Designing a nanobody against a bacterial HxlR-type protein

A helix-borne phenylalanine, the second of an adjacent pair, is the landmark of this binding site. It belongs to the target, a bacterial HTH hxlR-type domain-containing protein, and the binder is a nanobody (VHH).

Target sequence: MRRYANSTSFKRSNCAVACTLDLIGDKWTLLIIRDMFFGKTRYKEFQDSEEGIPTNILTNRLRKLESAGLVAKSPYQKNPVRYEYRLTEAGRSLGPILKSIINWAGEYIPGVRRPKASQTRTTG

Starting binder sequence: QLQLVESGGGLVQAGGSLRLSCTASGFLGQMGWFRQGPGKEREFVASIELLYDSTYYADSVKGRFTISRDNAKNTLYLQMNSLKSEDTAVYYCAAGGVFRPGREEYYDYWGKGTRVTVSS

The two are predicted to dock like this:
Amino acid sequence: MRRYANSTSFKRSNCAVACTLDLIGDKWTLLIIRDMFFGKTRYKEFQDSEEGIPTNILTNRLRKLESAGLVAKSPYQKNPVRYEYRLTEAGRSLGPILKSIINWAGEYIPGVRRPKASQTRTTG
Amino acid sequence: QLQLVESGGGLVQAGGSLRLSCTASGFLGQMGWFRQGPGKEREFVASIELLYDSTYYADSVKGRFTISRDNAKNTLYLQMNSLKSEDTAVYYCAAGGVFRPGREEYYDYWGKGTRVTVSS
């Protein structure tokens, strides 16, 4: 995994939470990662997501994820060249974080989509 | 390297039940079960995805089989009830990085399989 910065050159602090937020803590980045877990690989697929990510933000976030080693870009077509975006092993390691967000939101935020096991507990 | 190890196969009478287990060494976007009966192509049985634990089943097993997962043990289960002779197969645990149920090409890692024989 690429380091966000060298060990003496952190954006705000060396706190793991702060470093993680500096990388993925905006309102869009984890949604792109979510979509990749559900098999989306093409720019238009991310652009068409329910949350409506603006084009300039999507472009910027895909570049950031690739630079951080969480996403790999590869051509699937030539003339014109078209790219697909897939999670790397490091990117897939964010899965448990996303699952924890979903579980917490299902417990504490009314009306959100929930895992099936969480649905039975919350209706009781 | 993700490793998948199946267990729980065996001989069972028609109408009976059997529970298959698959121990995995890591996290992936989907896990599932496929099977290959005598003289047949390998076919999808069931899958579960990482984030919402949503499940998907082949029509031939709906209502009889239940897929589940124990995250603490990194273990995938297939509870097989009301077994029929046509359920006789080698059952394979499979895993892939993204959720595409029923699409064999999206499963990158495969166990060696466990044999299930349903006698009448």

Numbering runs sequentially along each chain and follows no antibody scheme. All structures and binding changes here are computed predictions, and none has been measured.

In the starting model, that phenylalanine, target F38, is surrounded by binder E49, L51, Y52 and F99. Binder F27, L50 and L51 lie along a second target helix, which carries G95, P96, L98, K99 and I102, while binder Y52 also reaches a target loop at R113 to P115. Each variant is made from the best design so far, called the current lead, and compared with it.

1. In the F99P variant, predicted recognition of the target is far poorer. Binder F99, in CDR3, rests against target F38 and makes a backbone-to-backbone hydrogen bond with target F37. With proline, no reliable pose emerges. Proline has neither an aromatic ring nor a backbone NH, and it restricts loop shape, any of which could explain the loss. The starting design remains the current lead.

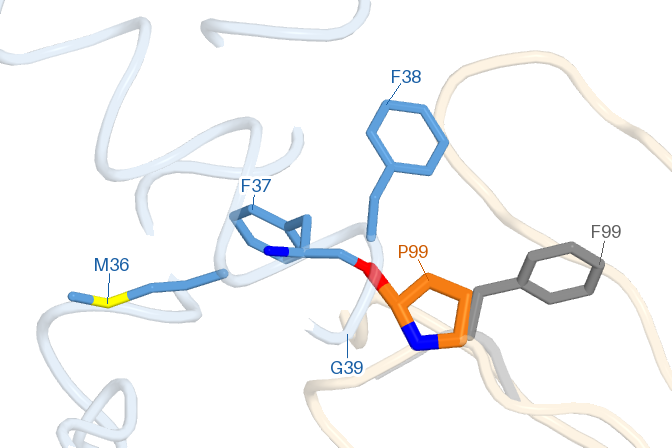
The F99P edit is shown with the old side chain in gray, the new one in orange, and target M36, F37, F38 and G39 in blue. Each close-up shows one of several predicted models, with close polar atoms joined by dashes; the text goes by what most predictions agree on, which may be fewer bonds.

2. Applied to this binder, V98I is predicted to be about neutral for binding. Binder V98 lies against target G39, whereas isoleucine only grazes target M36, F37 and G39. The extra carbon seems to find no pocket to fill, and valine stays.

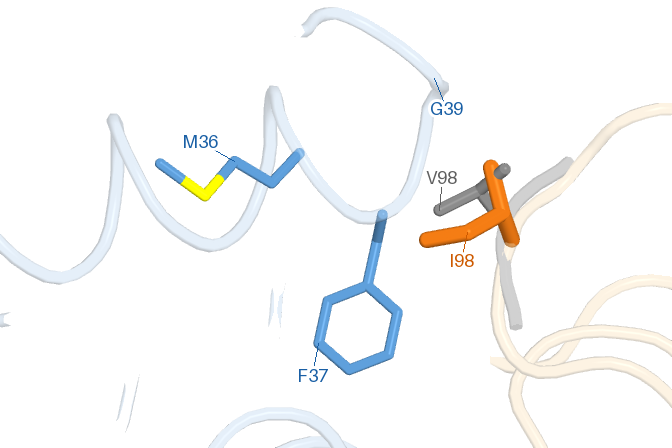
The V98I edit is shown beside target M36, F37 and G39.

3. When L28F and Y52L are introduced into the current lead, modelled binding is greatly weakened. Binder L28, in CDR1, has no steady contact, but Y52, in CDR2, spans target F38, I102 and R113 to P115. The variant cannot be placed with confidence. Losing the broad tyrosine ring is a plausible cause, although L28F may contribute. Neither edit is kept.

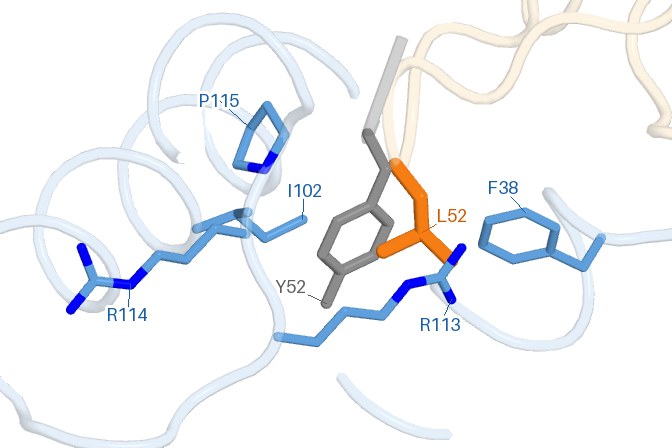
The Y52L edit is overlaid on the earlier design's pose, with target F38, I102 and R113 to P115.

4. In the variant with Y52L and F99R, computed recognition is much poorer. Both edits remove aromatic rings that meet target F38, and no dependable pose remains. A shorter leucine and a charged arginine probably cover this hydrophobic patch badly, but their shares of the loss are unknown. Both are dropped.

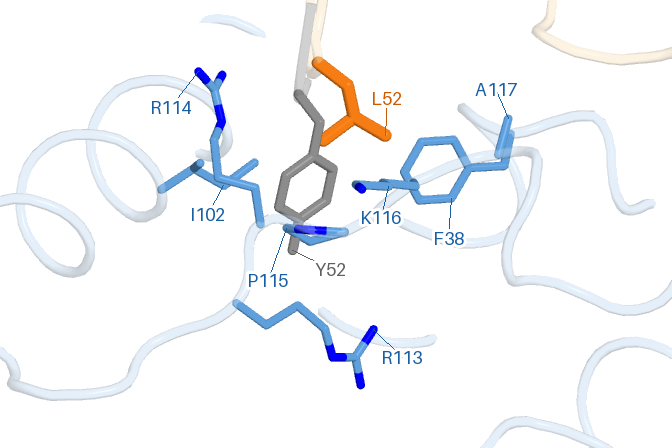
The Y52L edit is shown with target F38, I102 and R113 to A117.

5. Applied together, V98D and F99M are predicted to be detrimental to binding. Aspartate barely reaches target G39, where valine made steady contact. Methionine lies against target F37 and F38, but the backbone hydrogen bond to F37 is gone. Either the lost bond or the unpartnered charge could be responsible, and the current lead stands.

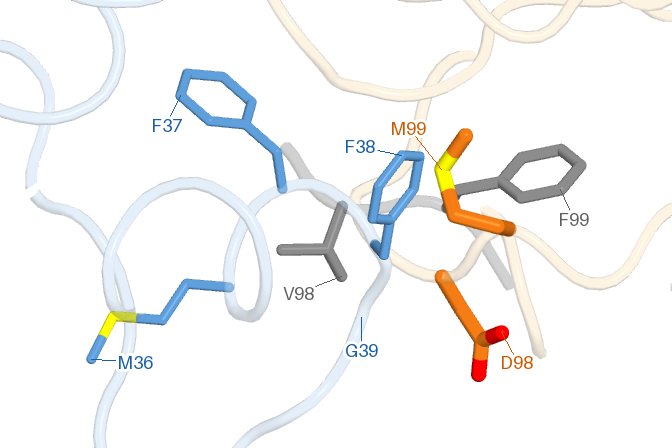
The F99M and V98D edits are shown with target M36, F37, F38 and G39.

6. When G29L is introduced, predicted binding is weakened. Binder G29, in CDR1, only brushes target F37, and the leucine variant has no well-defined pose. Leucine's branched shape may fit poorly or alter the loop, but there are no new contacts to judge by. Glycine stays.

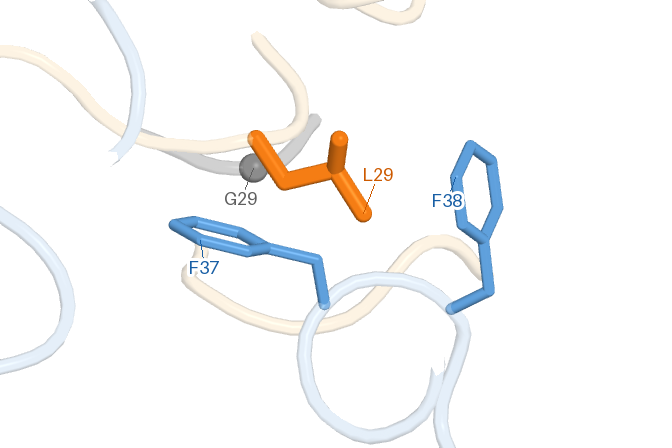
The G29L edit is shown beside target F37 and F38.

7. In the S54D variant, recognition is predicted to remain intact, with no clear gain. Binder S54 hardly touches target R113, whereas aspartate forms a salt bridge with it. Meanwhile, binder L50 loses its contact with target G95. The changes may cancel, or the bridge may barely repay the cost of taking water away from its charges. The edit is not kept.

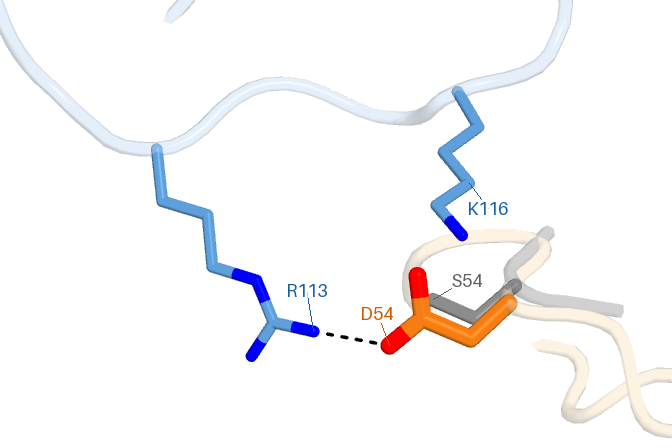
The S54D edit is shown with target R113 and K116.

8. Applied to this binder, F99W is predicted to be beneficial for binding. Like phenylalanine, tryptophan sits against target F38 and makes the backbone hydrogen bond with target F37. The partners are the same, so they alone do not explain the gain, though the larger ring may cover F38 more fully. This variant becomes the current lead.

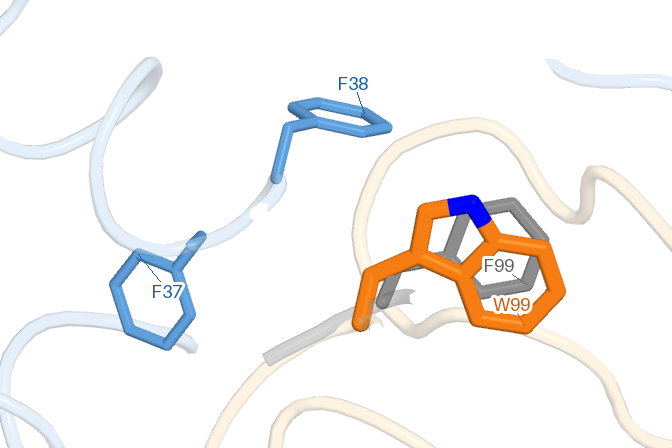
The F99W edit is shown with target F37 and F38.

9. When L51R and G97R are introduced into the current lead, computed binding is severely weakened. Binder L51 nestles among target F37, F38, L98, K99 and I102, with a backbone hydrogen bond to K99, while binder G97 skims target F37 and R92. The variant has no trustworthy pose. One arginine would enter hydrophobic surroundings and both would approach positive charges, so either could be at fault. Both are discarded.

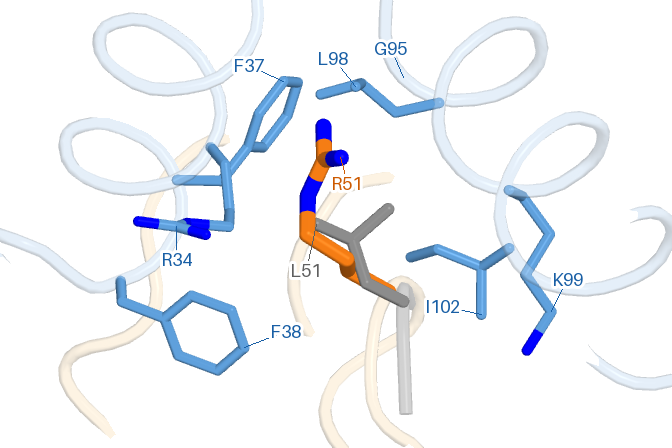
The L51R edit is overlaid on the earlier design's pose, among target residues including F37, F38, L98, K99 and I102.

10. In the G97E variant, modelled recognition is poorer. Where glycine scarcely met the target, glutamate lies against target R92 and forms a salt bridge with it. Binder F27 gains contact with target F37 and G95, while binder L50 loses G95. These contacts do not explain the decline; perhaps CDR3 depends on glycine's small size or flexibility. The edit is dropped.

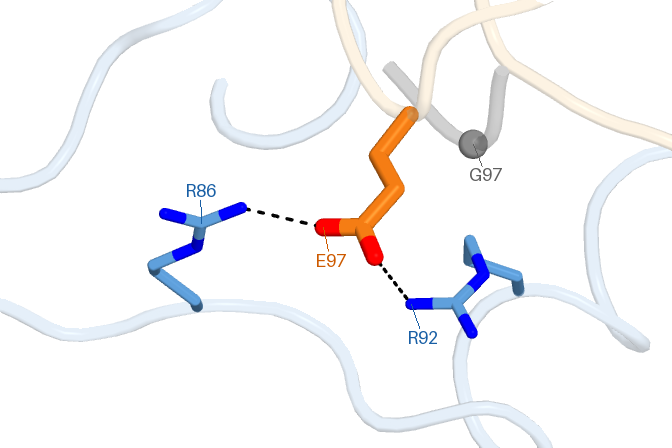
The G97E edit is shown with target R86 and R92.

11. Applied together, G29F and L50Y are predicted to be highly beneficial for binding. Binder F29 reaches target F37 and F38, where glycine only brushed F37. Binder Y50 keeps leucine's contact with target G95 and its backbone hydrogen bond to target K99, and adds packing against P96 and K99. Binder Y52 loses target F38, but the new rings appear to cover enough nonpolar surface to outweigh that. Neither edit can be credited alone, and both join F99W in the current lead.

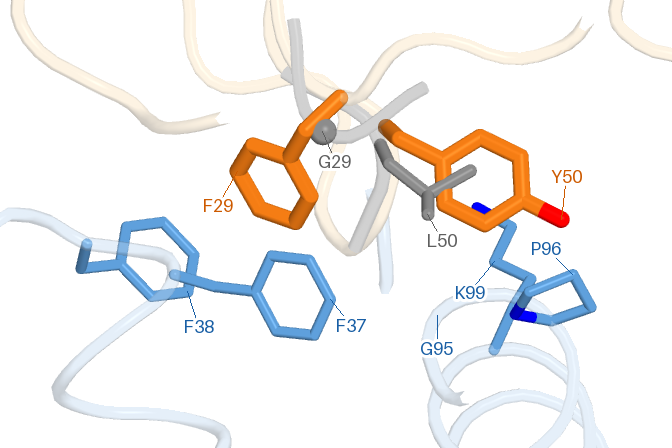
The L50Y and G29F edits are shown with target F37, F38, G95, P96 and K99.

12. When F29Y and D53Y are introduced, binding is expected to be greatly weakened. Binder Y29 retains target F37 but loses F38, and binder L51 loses F38 too. Binder D53 only grazes target K99 and P115 to A117 in the current lead, whereas Y53 leans on target K116 and S118. Poorer coverage of F38 is a likely cause, whether it comes from the hydroxyl at 29 or the bulk at 53. Neither edit is kept.

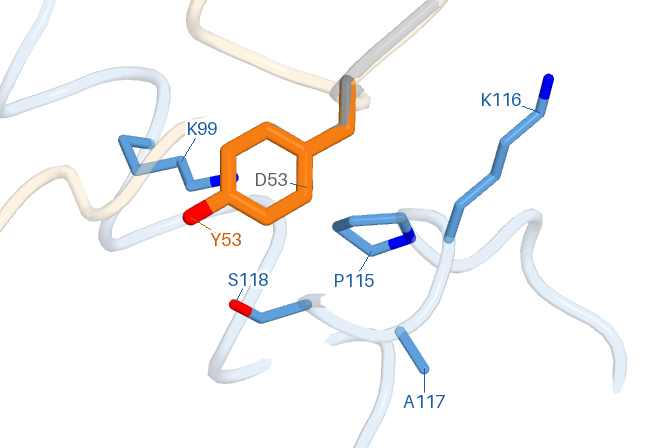
The D53Y edit is shown with target K99 and P115 to S118.

13. In the G97P variant, predicted recognition is poorer. Proline, like glycine, makes only glancing contact with target F37 and R92, and it also grazes M36. The pose shifts, and binder Y50 comes away from target P96. As with glutamate, this suggests that the loop benefits from a small, flexible residue here. Glycine stays.

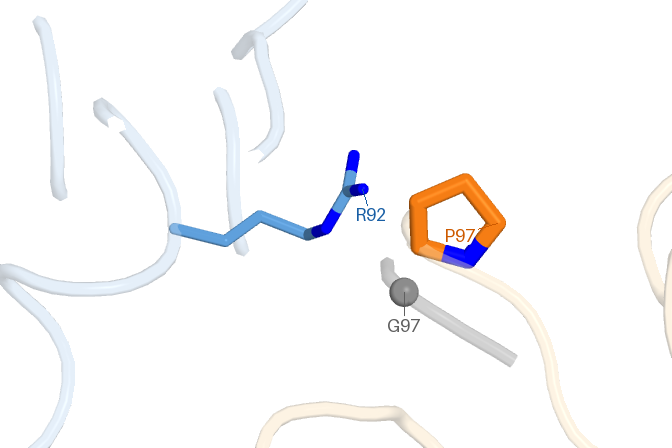
The G97P edit is shown beside target R92.

14. Applied to the current lead, Y50E and W99Y are predicted to be strongly detrimental to binding. Glutamate makes a salt bridge with target K99 but gives up tyrosine's backbone hydrogen bond and its packing along target G95, P96 and K99. Binder Y99 keeps the same partners as tryptophan. Elsewhere, binder V98 loses target F37, and binder R69 comes near the like charge of target K99. The bridge seems a poor trade for the packing, though the smaller ring at 99 may also matter. Both edits are dropped.

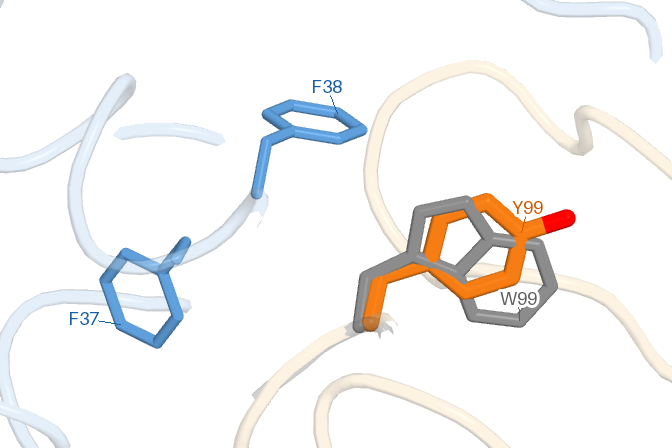
The W99Y edit is shown with target F37 and F38.

15. When T55H and W99F are introduced, modelled binding is weakened. Binder T55 lightly touches target K116, whereas histidine has no steady partner. Phenylalanine retains the hydrogen bond to target F37 and the contact with F38, but the pose shifts. The result agrees with the preference for tryptophan in variant 8, although histidine may contribute. The current lead is unchanged.

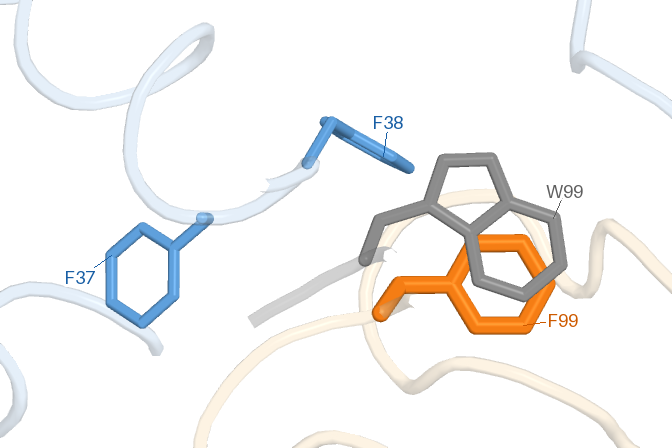
The W99F edit is shown with target F37 and F38.

16. In the variant with F29L and Y50L, computed recognition is far poorer. Binder L29 meets target F37 but no longer F38. Binder L50 keeps the backbone hydrogen bond to target K99 but loses the packing along G95, P96 and K99. Hydrophobicity alone seems insufficient for this pair of positions, where reach and shape probably count too. Neither edit is kept.

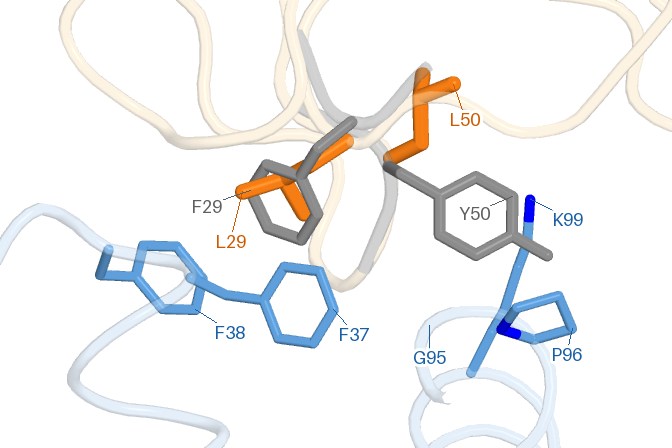
The Y50L and F29L edits are shown with target F37, F38, G95, P96 and K99.

17. Applied together, F29M and T55D are predicted to benefit binding. Methionine keeps contact with both target F37 and F38, suggesting that a long, unbranched chain can stand in for the ring. Aspartate turns threonine's marginal contact with target K116 into a salt bridge. That bridge may supply the gain, but neither edit is tested alone. Both enter the current lead.

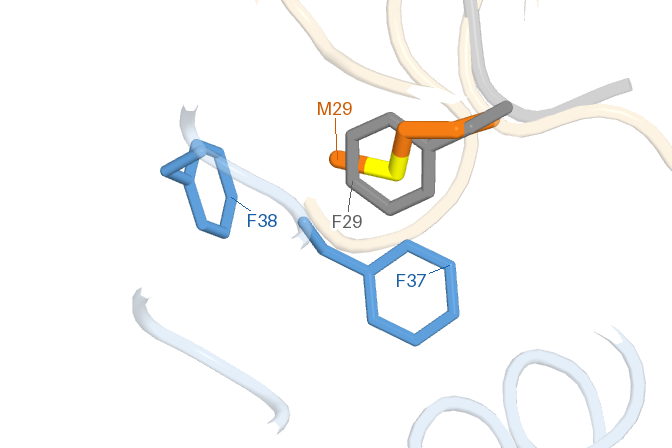
The F29M edit is shown with target F37 and F38.

18. When L51V is introduced into the current lead, predicted binding is greatly weakened. Valine retains contact with target F38 and I102 and the backbone hydrogen bond to target K99, but loses leucine's packing against target L98 and K99. One carbon shorter, it probably leaves a gap between the target helices. Leucine stays.

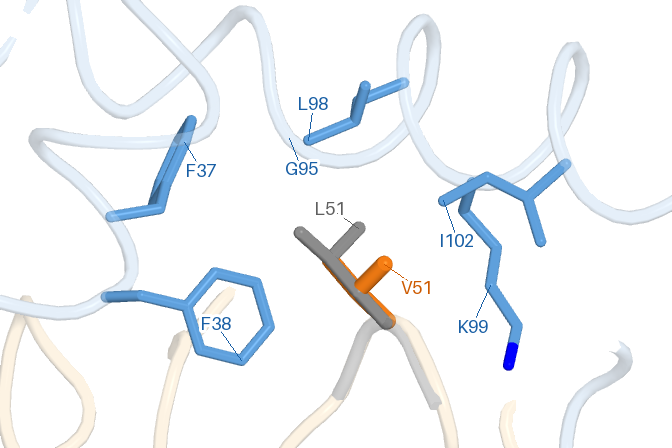
The L51V edit is shown with target F37, F38, G95, L98, K99 and I102.

The best design overall is variant 17, which differs from the start by G29M, L50Y, T55D and F99W. It is predicted to bind far better than the starting design, and its interface is modelled with confidence.

Final binder sequence: QLQLVESGGGLVQAGGSLRLSCTASGFLMQMGWFRQGPGKEREFVASIEYLYDSDYYADSVKGRFTISRDNAKNTLYLQMNSLKSEDTAVYYCAAGGVWRPGREEYYDYWGKGTRVTVSS

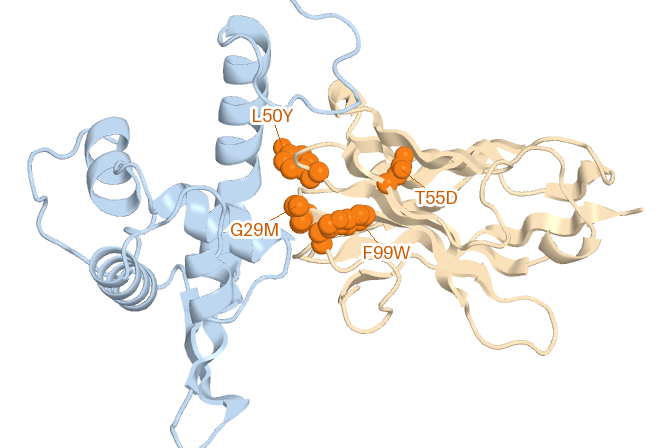
The whole final complex is shown with the target in pale blue, the binder in pale orange, and the side chains that differ from the start as orange spheres.

For this target, the predictions favor close nonpolar coverage of its F37 and F38 and of the helix face from its G95 to I102. At binder position 99 they favor tryptophan, with the backbone hydrogen-bonded to target F37. At 51 they favor leucine, which is long enough to reach target L98. Single edits support both choices. Paired edits point, less directly, to tyrosine at binder 50 along the helix, tyrosine at 52 between target I102 and the nearby loop, and methionine or phenylalanine at 29 to reach both target phenylalanines.

Around that core, binder aspartates at 53 and 55 pair with target K99 and K116 in the final model. A salt bridge is no guarantee, however, since variants that add one at binder 50, 54 or 97 show no predicted gain. The predictions favor keeping glycine at binder 97 and avoiding proline at 97 or 99, leucine at 29, and shorter or charged replacements for the binder side chains that cover the hydrophobic core.